A phenylalanine in a loop is the only aromatic residue at this site on the target, the pyrroloquinoline quinone biosynthesis peptide chaperone PqqD from Pseudomonadota. An 88-residue helical minibinder is edited against the site one step at a time. The structures and binding outcomes described here all come from computation, and none has been measured.

Target sequence: MKNTSVTLHSVPRLKPHMRLRLDKVRNVWSIQAPEKMFVLDAPSHAIASRCTGETTVERIVEELHSIFSGADRDTIAEDVISQLQDFVDKGVVEI

Starting binder: DNSVFDQLRNLLEEIKRAGSATEEQAKRLINLLFEAAAESAEAVVDIIVDVVGDKLDELEKLINEQAGNMGGAAHQELLSIVEKAKAQ

Predicted structure:
């Protein structure tokens, strides 16, 4: 059994059978799994959409900081790592 | 089918007409502010100045009351947007 912690060096990826879905009627994003879904608020969607397996957590933080320049970089990093850890714990993201 | 900026403007006008926000409206507003800011923080500032006007302190209070429902970075970003609106 692997007890995996998210770090700045991690390269997160949505697991293969997870899909990002937009409910256009409600304008709400979710991660769609075969038997359930996980509703996303806007910050969580911004992170989930970058879980491509091609981008380190550090790069994700840099991208988000360039968009949300009013937030402190270290605070963005804390929020990103915390949210990604939640996704990993729920089995929707792998690192 | 309105843009996120149209949705933001409409919700702010609805809250302004009512004189207060319900908890549901407050949560929806926070999400819309962040979503719109991801596209253009400058457009969000313009909308806030136009619709909220002299009640920016009340918007700031609403954002602070919702701090427990958002990450620290989201809270910082929204406060930065309000401060930019106040500087207008």
């Amino acid at each position: 059994m692997k007890n995996t912690s998210v770090t700045l060096h991690s390269v997160p990826r949505l697991k293969p059978h997870m899909r990002l879905r937009l409910d256009k009627v409600r304008n709400v994003w979710s991660i769609q799994a075969p038997e359930k879904m996980f509703v996303l608020d806007a910050p969580s969607h911004a992170i989930a959409s970058r879980c491509t397996g091609e981008t380190t957590v550090e790069r994700i933080v840099e991208e988000l900081h360039s968009i949300f320049s009013g937030a402190d970089r270290d605070t963005i990093a804390e929020d990103v790592i915390s949210q990604l850890q939640d996704f990993v714990d729920k089995g929707v993201v792998e690192i | 089918d309105n843009s996120v900026f149209d949705q933001l403007r409409n919700l702010l006008e609805e809250i302004k007409r009512a004189g207060s926000a319900t908890e549901e409206q407050a949560k929806r507003l926070i999400n819309l502010l962040f979503e719109a800011a991801a596209e253009s923080a400058e457009a969000v500032v313009d909308i806030i100045v136009d619709v909220v006007g002299d009640k920016l302190d009340e918007l700031e209070k609403l954002i602070n009351e919702q701090a427990g429902n958002m990450g620290g970075a989201a809270h910082q970003e929204l406060l930065s947007i309000v401060e930019k609106a106040k500087a207008q």

At the start, binder helix 2 meets target A42, P43 and the phenylalanine, F68. Binder helix 5 runs along the target loop from F68 to D72 and the helix bearing T75, I76 and D79.

## Step 1: position 34

The first edit is F to Q at position 34, in helix 2, where the ring rests against target A42, P43 and F68. The variant is predicted to bind more weakly, so F34 stays. Glutamine only grazes target D41, A42 and P43, and binder N31 loses its hydrogen bond to A42. New contacts by binder V4, E35 and Q76 apparently cannot make up for the lost ring.

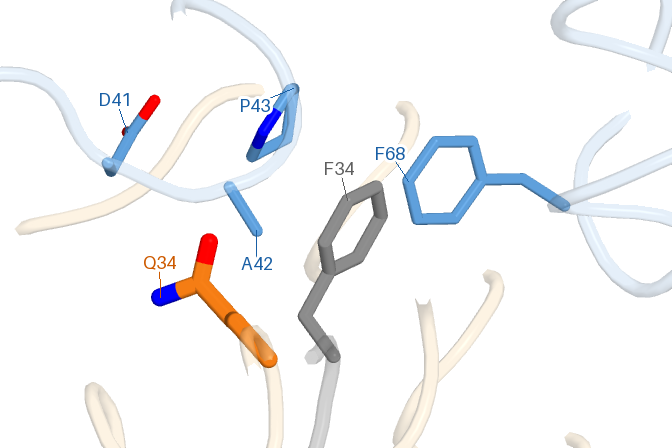
F (gray) to Q (orange) at position 34, with target D41, A42, P43 and F68 in blue. Dashes in these pictures mark polar contacts in a single prediction; the text goes by what most predictions agree on, which may be fewer bonds.

## Step 2: position 84

K to Q at position 84 removes a charge in helix 5 that just brushes target S69. Predicted binding is about the same, and the edit is dropped. Glutamine makes no lasting target contact, suggesting that the lysine adds little.

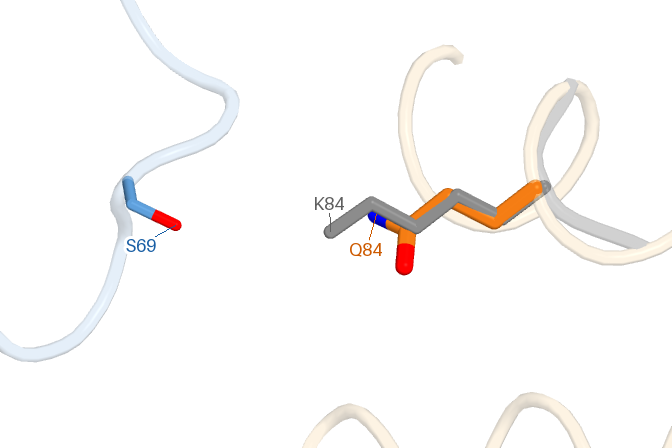
K to Q at position 84, with target S69.

## Step 3: position 72

G to R at position 72 adds a side chain to a helix 5 residue whose backbone hydrogen-bonds to target D79. This variant is expected to be a stronger binder and becomes the best design so far. Arginine keeps the bond and lies against target T75. The added contact may help, as may arginine's greater preference for a helix.

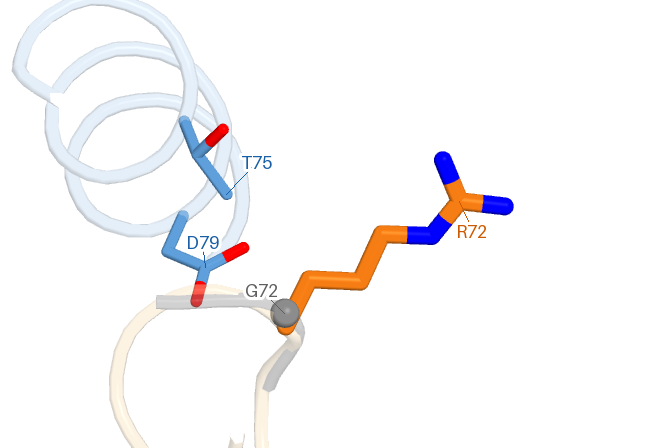
G to R at position 72, with target T75 and D79.

## Step 4: position 80

Binder S80, in helix 5, sits against target G70. With S to P at position 80, the design is predicted to bind far more weakly, and serine is retained. The variant cannot be placed reliably on the target. Proline lacks a backbone amide hydrogen and probably distorts this interface helix.

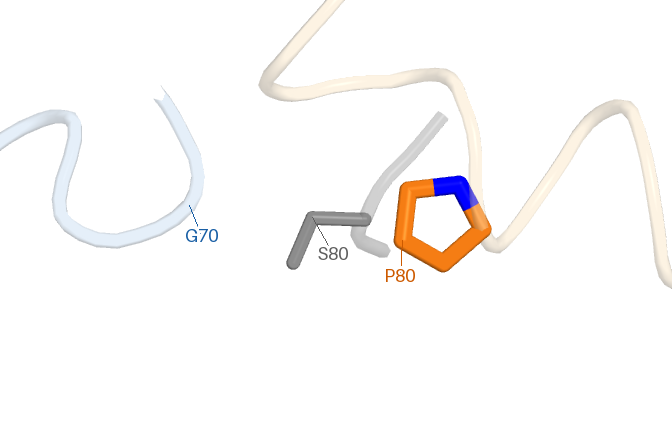
S to P at position 80, with target G70.

## Step 5: position 31

N to L at position 31 replaces a helix 2 amide that hydrogen-bonds to the backbone of target A42. A much weaker binder is expected, so N31 remains. Leucine hardly reaches A42. Although similar in size, its side chain cannot form hydrogen bonds, which likely explains the loss.

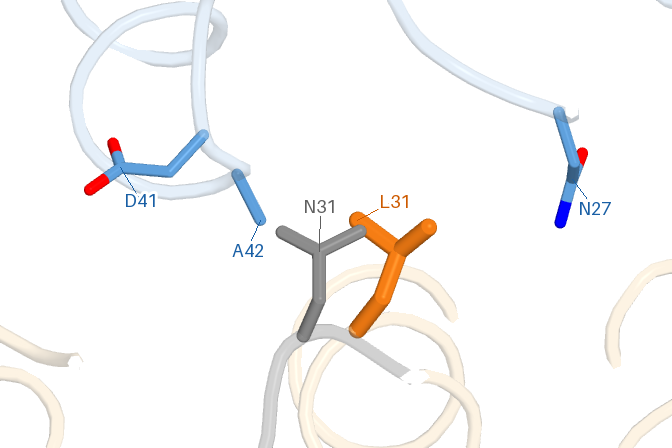
N to L at position 31, with target N27, D41 and A42.

## Step 6: position 76

The edit is Q to S at position 76, in helix 5. The glutamine contacts target A71 and T75, and hydrogen-bonds to T75 and the D72 backbone. The variant is predicted to bind far more weakly and is set aside. Only the A71 contact survives, so serine, though polar, seems too short to reach either bonding partner.

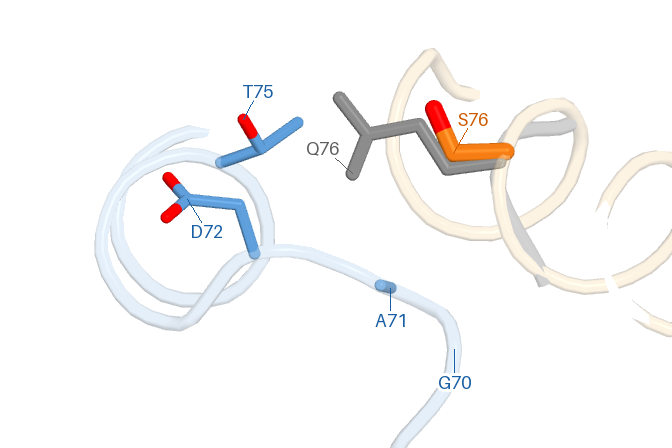
Q to S at position 76, with target G70, A71, D72 and T75.

## Step 7: position 38

A to G at position 38 removes a helix 2 methyl group that touches target F68. The design is predicted to bind more tightly, and G38 is carried forward with R72. Glycine only skims target I67 and F68, so the contacts do not explain the gain.

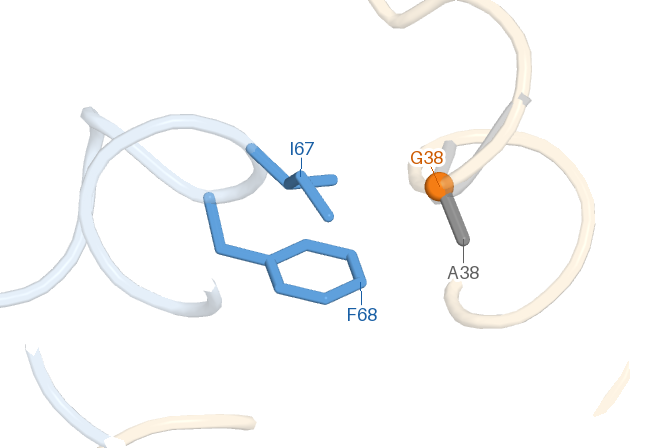
A to G at position 38, with target I67 and F68.

## Step 8: position 77

In the best design so far, E77 of helix 5 leans on target F68 and hydrogen-bonds to the backbone of G70 and A71. E to V at position 77 leaves predicted binding essentially unchanged and is not kept. Valine loses the bonds but holds the F68 contact, which may be what matters more here.

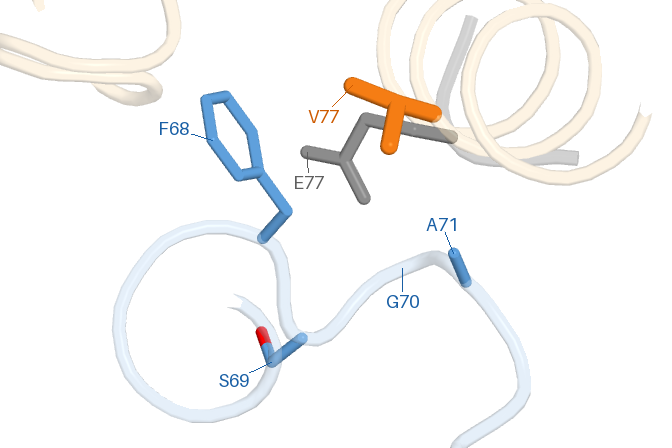
E to V at position 77, with target F68, S69, G70 and A71.

## Step 9: position 73

A to H at position 73 enlarges a helix 5 residue that nestles against target T75, I76 and D79, with its backbone hydrogen-bonded to D79. The result is expected to be a far weaker binder and is discarded. No dependable bound arrangement emerges, so the cause is uncertain. A polar ring may be costly to bury beside target I76.

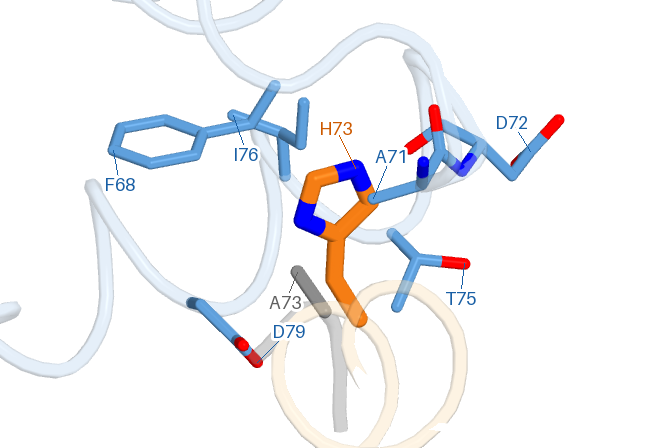
A to H at position 73, overlaid on the earlier design's pose, with target F68, T75, I76 and D79.

## Step 10: position 7

Q to D at position 7 puts a shorter, acidic residue in helix 1, where glutamine lightly touches target N27. The variant is predicted to bind about as tightly, and Q7 stays. Aspartate's contact with N27 is just as faint, consistent with a peripheral position.

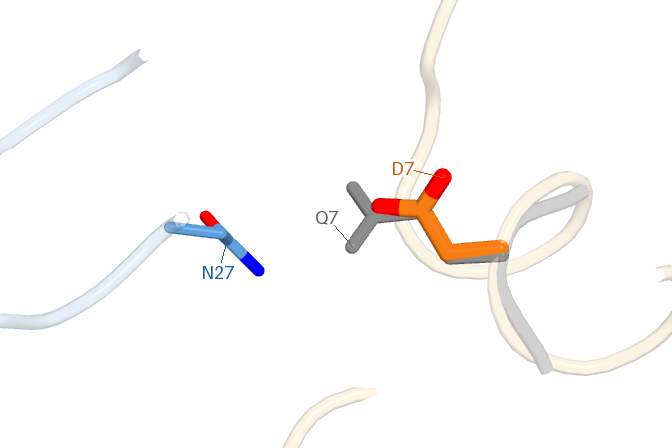
Q to D at position 7, with target N27.

## Step 11: position 42

E to K at position 42 of the binder reverses a helix 3 charge that has no stable contact with the target. Expected binding hardly changes, and the edit is left behind. Lysine does not engage the target either, probably because it lies too far away.

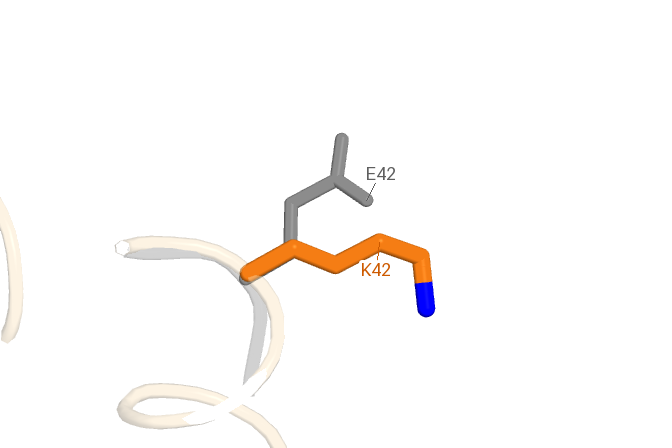
E to K at binder position 42, with no target residue near enough to draw.

## Step 12: position 34

F to T at position 34 puts a small, branched side chain in place of the ring spanning target A42, P43 and F68. This design is predicted to bind far more weakly and is rejected. Threonine reaches only P43, and binder E77 loses its hydrogen bond to the target A71 backbone. Lost nonpolar coverage is the likely cause.

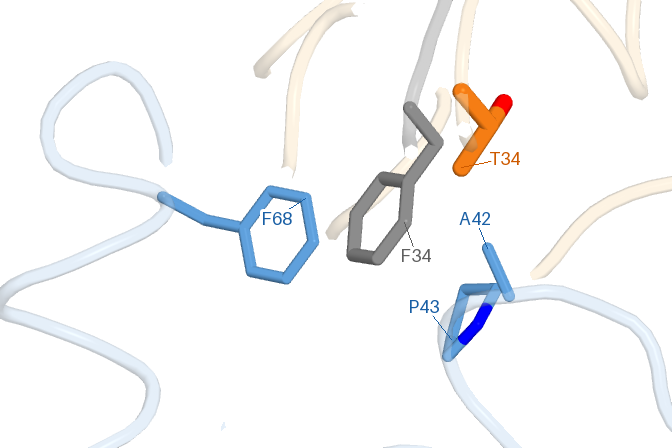
F to T at position 34, with target A42, P43 and F68.

## Step 13: position 34

F to I at position 34 offers an aliphatic side chain to the same target patch of A42, P43 and F68. The variant is expected to be a weaker binder, so F34 again stays. Isoleucine contacts only P43, and although binder E35 now meets target A42, binder N31 loses its hydrogen bond there. Hydrophobicity alone appears insufficient without the ring's reach.

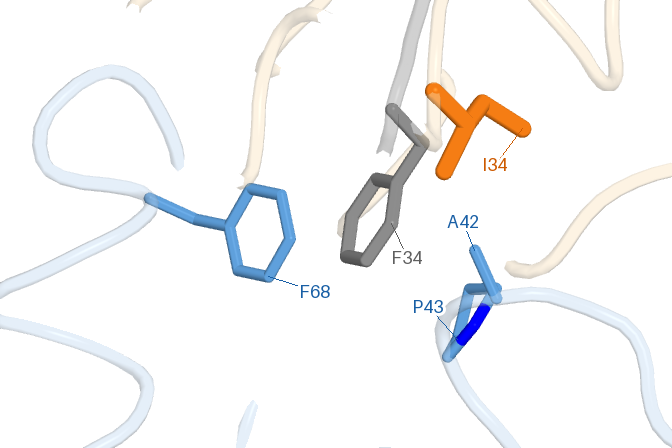
F to I at position 34, with target A42, P43 and F68.

## Step 14: position 7

Q to E at position 7 adds a charge while keeping the length of the side chain that grazes target N27. Predicted binding is similar, and the edit is not adopted. Glutamate does form a hydrogen bond to N27, but at the interface edge, competition from water may leave it little value.

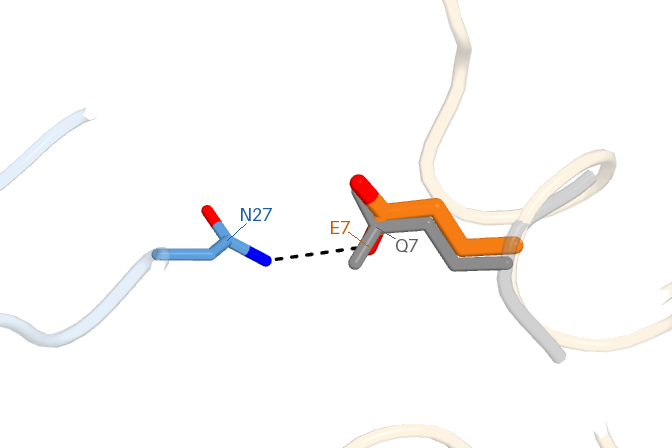
Q to E at position 7, with target N27.

## Step 15: position 73

A to F at position 73 places a large nonpolar ring where alanine meets target T75, I76 and D79. The variant is predicted to bind more tightly and becomes the best design so far. Phenylalanine keeps those contacts and the backbone bond to D79, and also reaches target F68 and A71. Binder Q76 gains packing and a further hydrogen bond with target D72, while binder E77 loses its bond to A71. Given the histidine result, the benefit probably comes from nonpolar bulk rather than size alone.

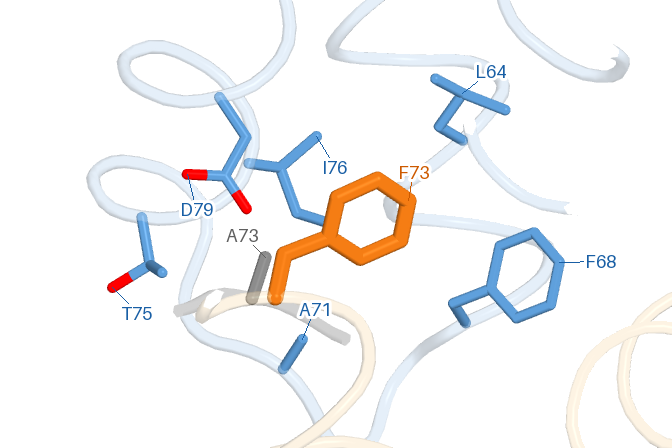
A to F at position 73, with target L64, F68, A71, T75, I76 and D79.

## Step 16: position 87

A to Q at position 87 lengthens a residue near the end of helix 5 that makes no persistent target contact. The design is expected to bind about equally well, and alanine is kept. Glutamine likewise stays clear of the target, which probably explains the result.

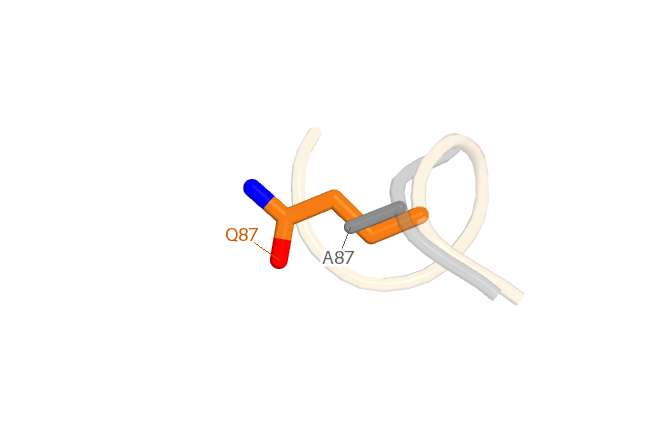
A to Q at position 87, with no target residue near enough to draw.

## The best design

The best design overall combines G to R at position 72, A to G at position 38 and A to F at position 73. It is predicted to bind far more tightly than the start, through a confidently modelled interface.

Final binder: DNSVFDQLRNLLEEIKRAGSATEEQAKRLINLLFEAAGESAEAVVDIIVDVVGDKLDELEKLINEQAGNMGRFAHQELLSIVEKAKAQ

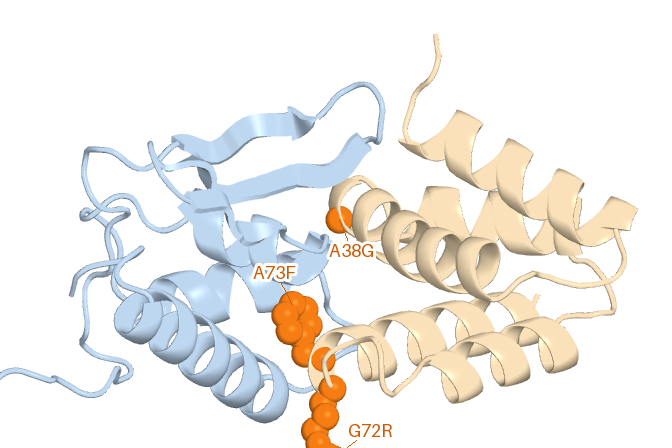
The final complex, with the target pale blue, the binder pale orange and side chains that differ from the start as orange spheres.

## What the target wants

The predictions favor nonpolar rings at binder positions 34 and 73, both touching target F68. Binder F34 also covers target A42 and P43, while F73 extends across A71, T75, I76 and D79. Beside the rings, they favor amides with enough reach to hydrogen-bond: binder N31 to the target A42 backbone, and Q76 to target D72 and T75.

The binder backbone at positions 72 and 73 bonds to target D79. Arginine is preferred to glycine at 72, although its T75 contact is absent from the final model, and glycine is preferred to alanine at 38 for reasons that remain unclear. Position 77 contacts target F68 with either glutamate or valine, and the edits tried at binder positions 7, 42, 84 and 87 make little difference.

The predictions argue against smaller side chains at 34, leucine at 31, serine at 76, histidine at 73 and proline within the helix at 80.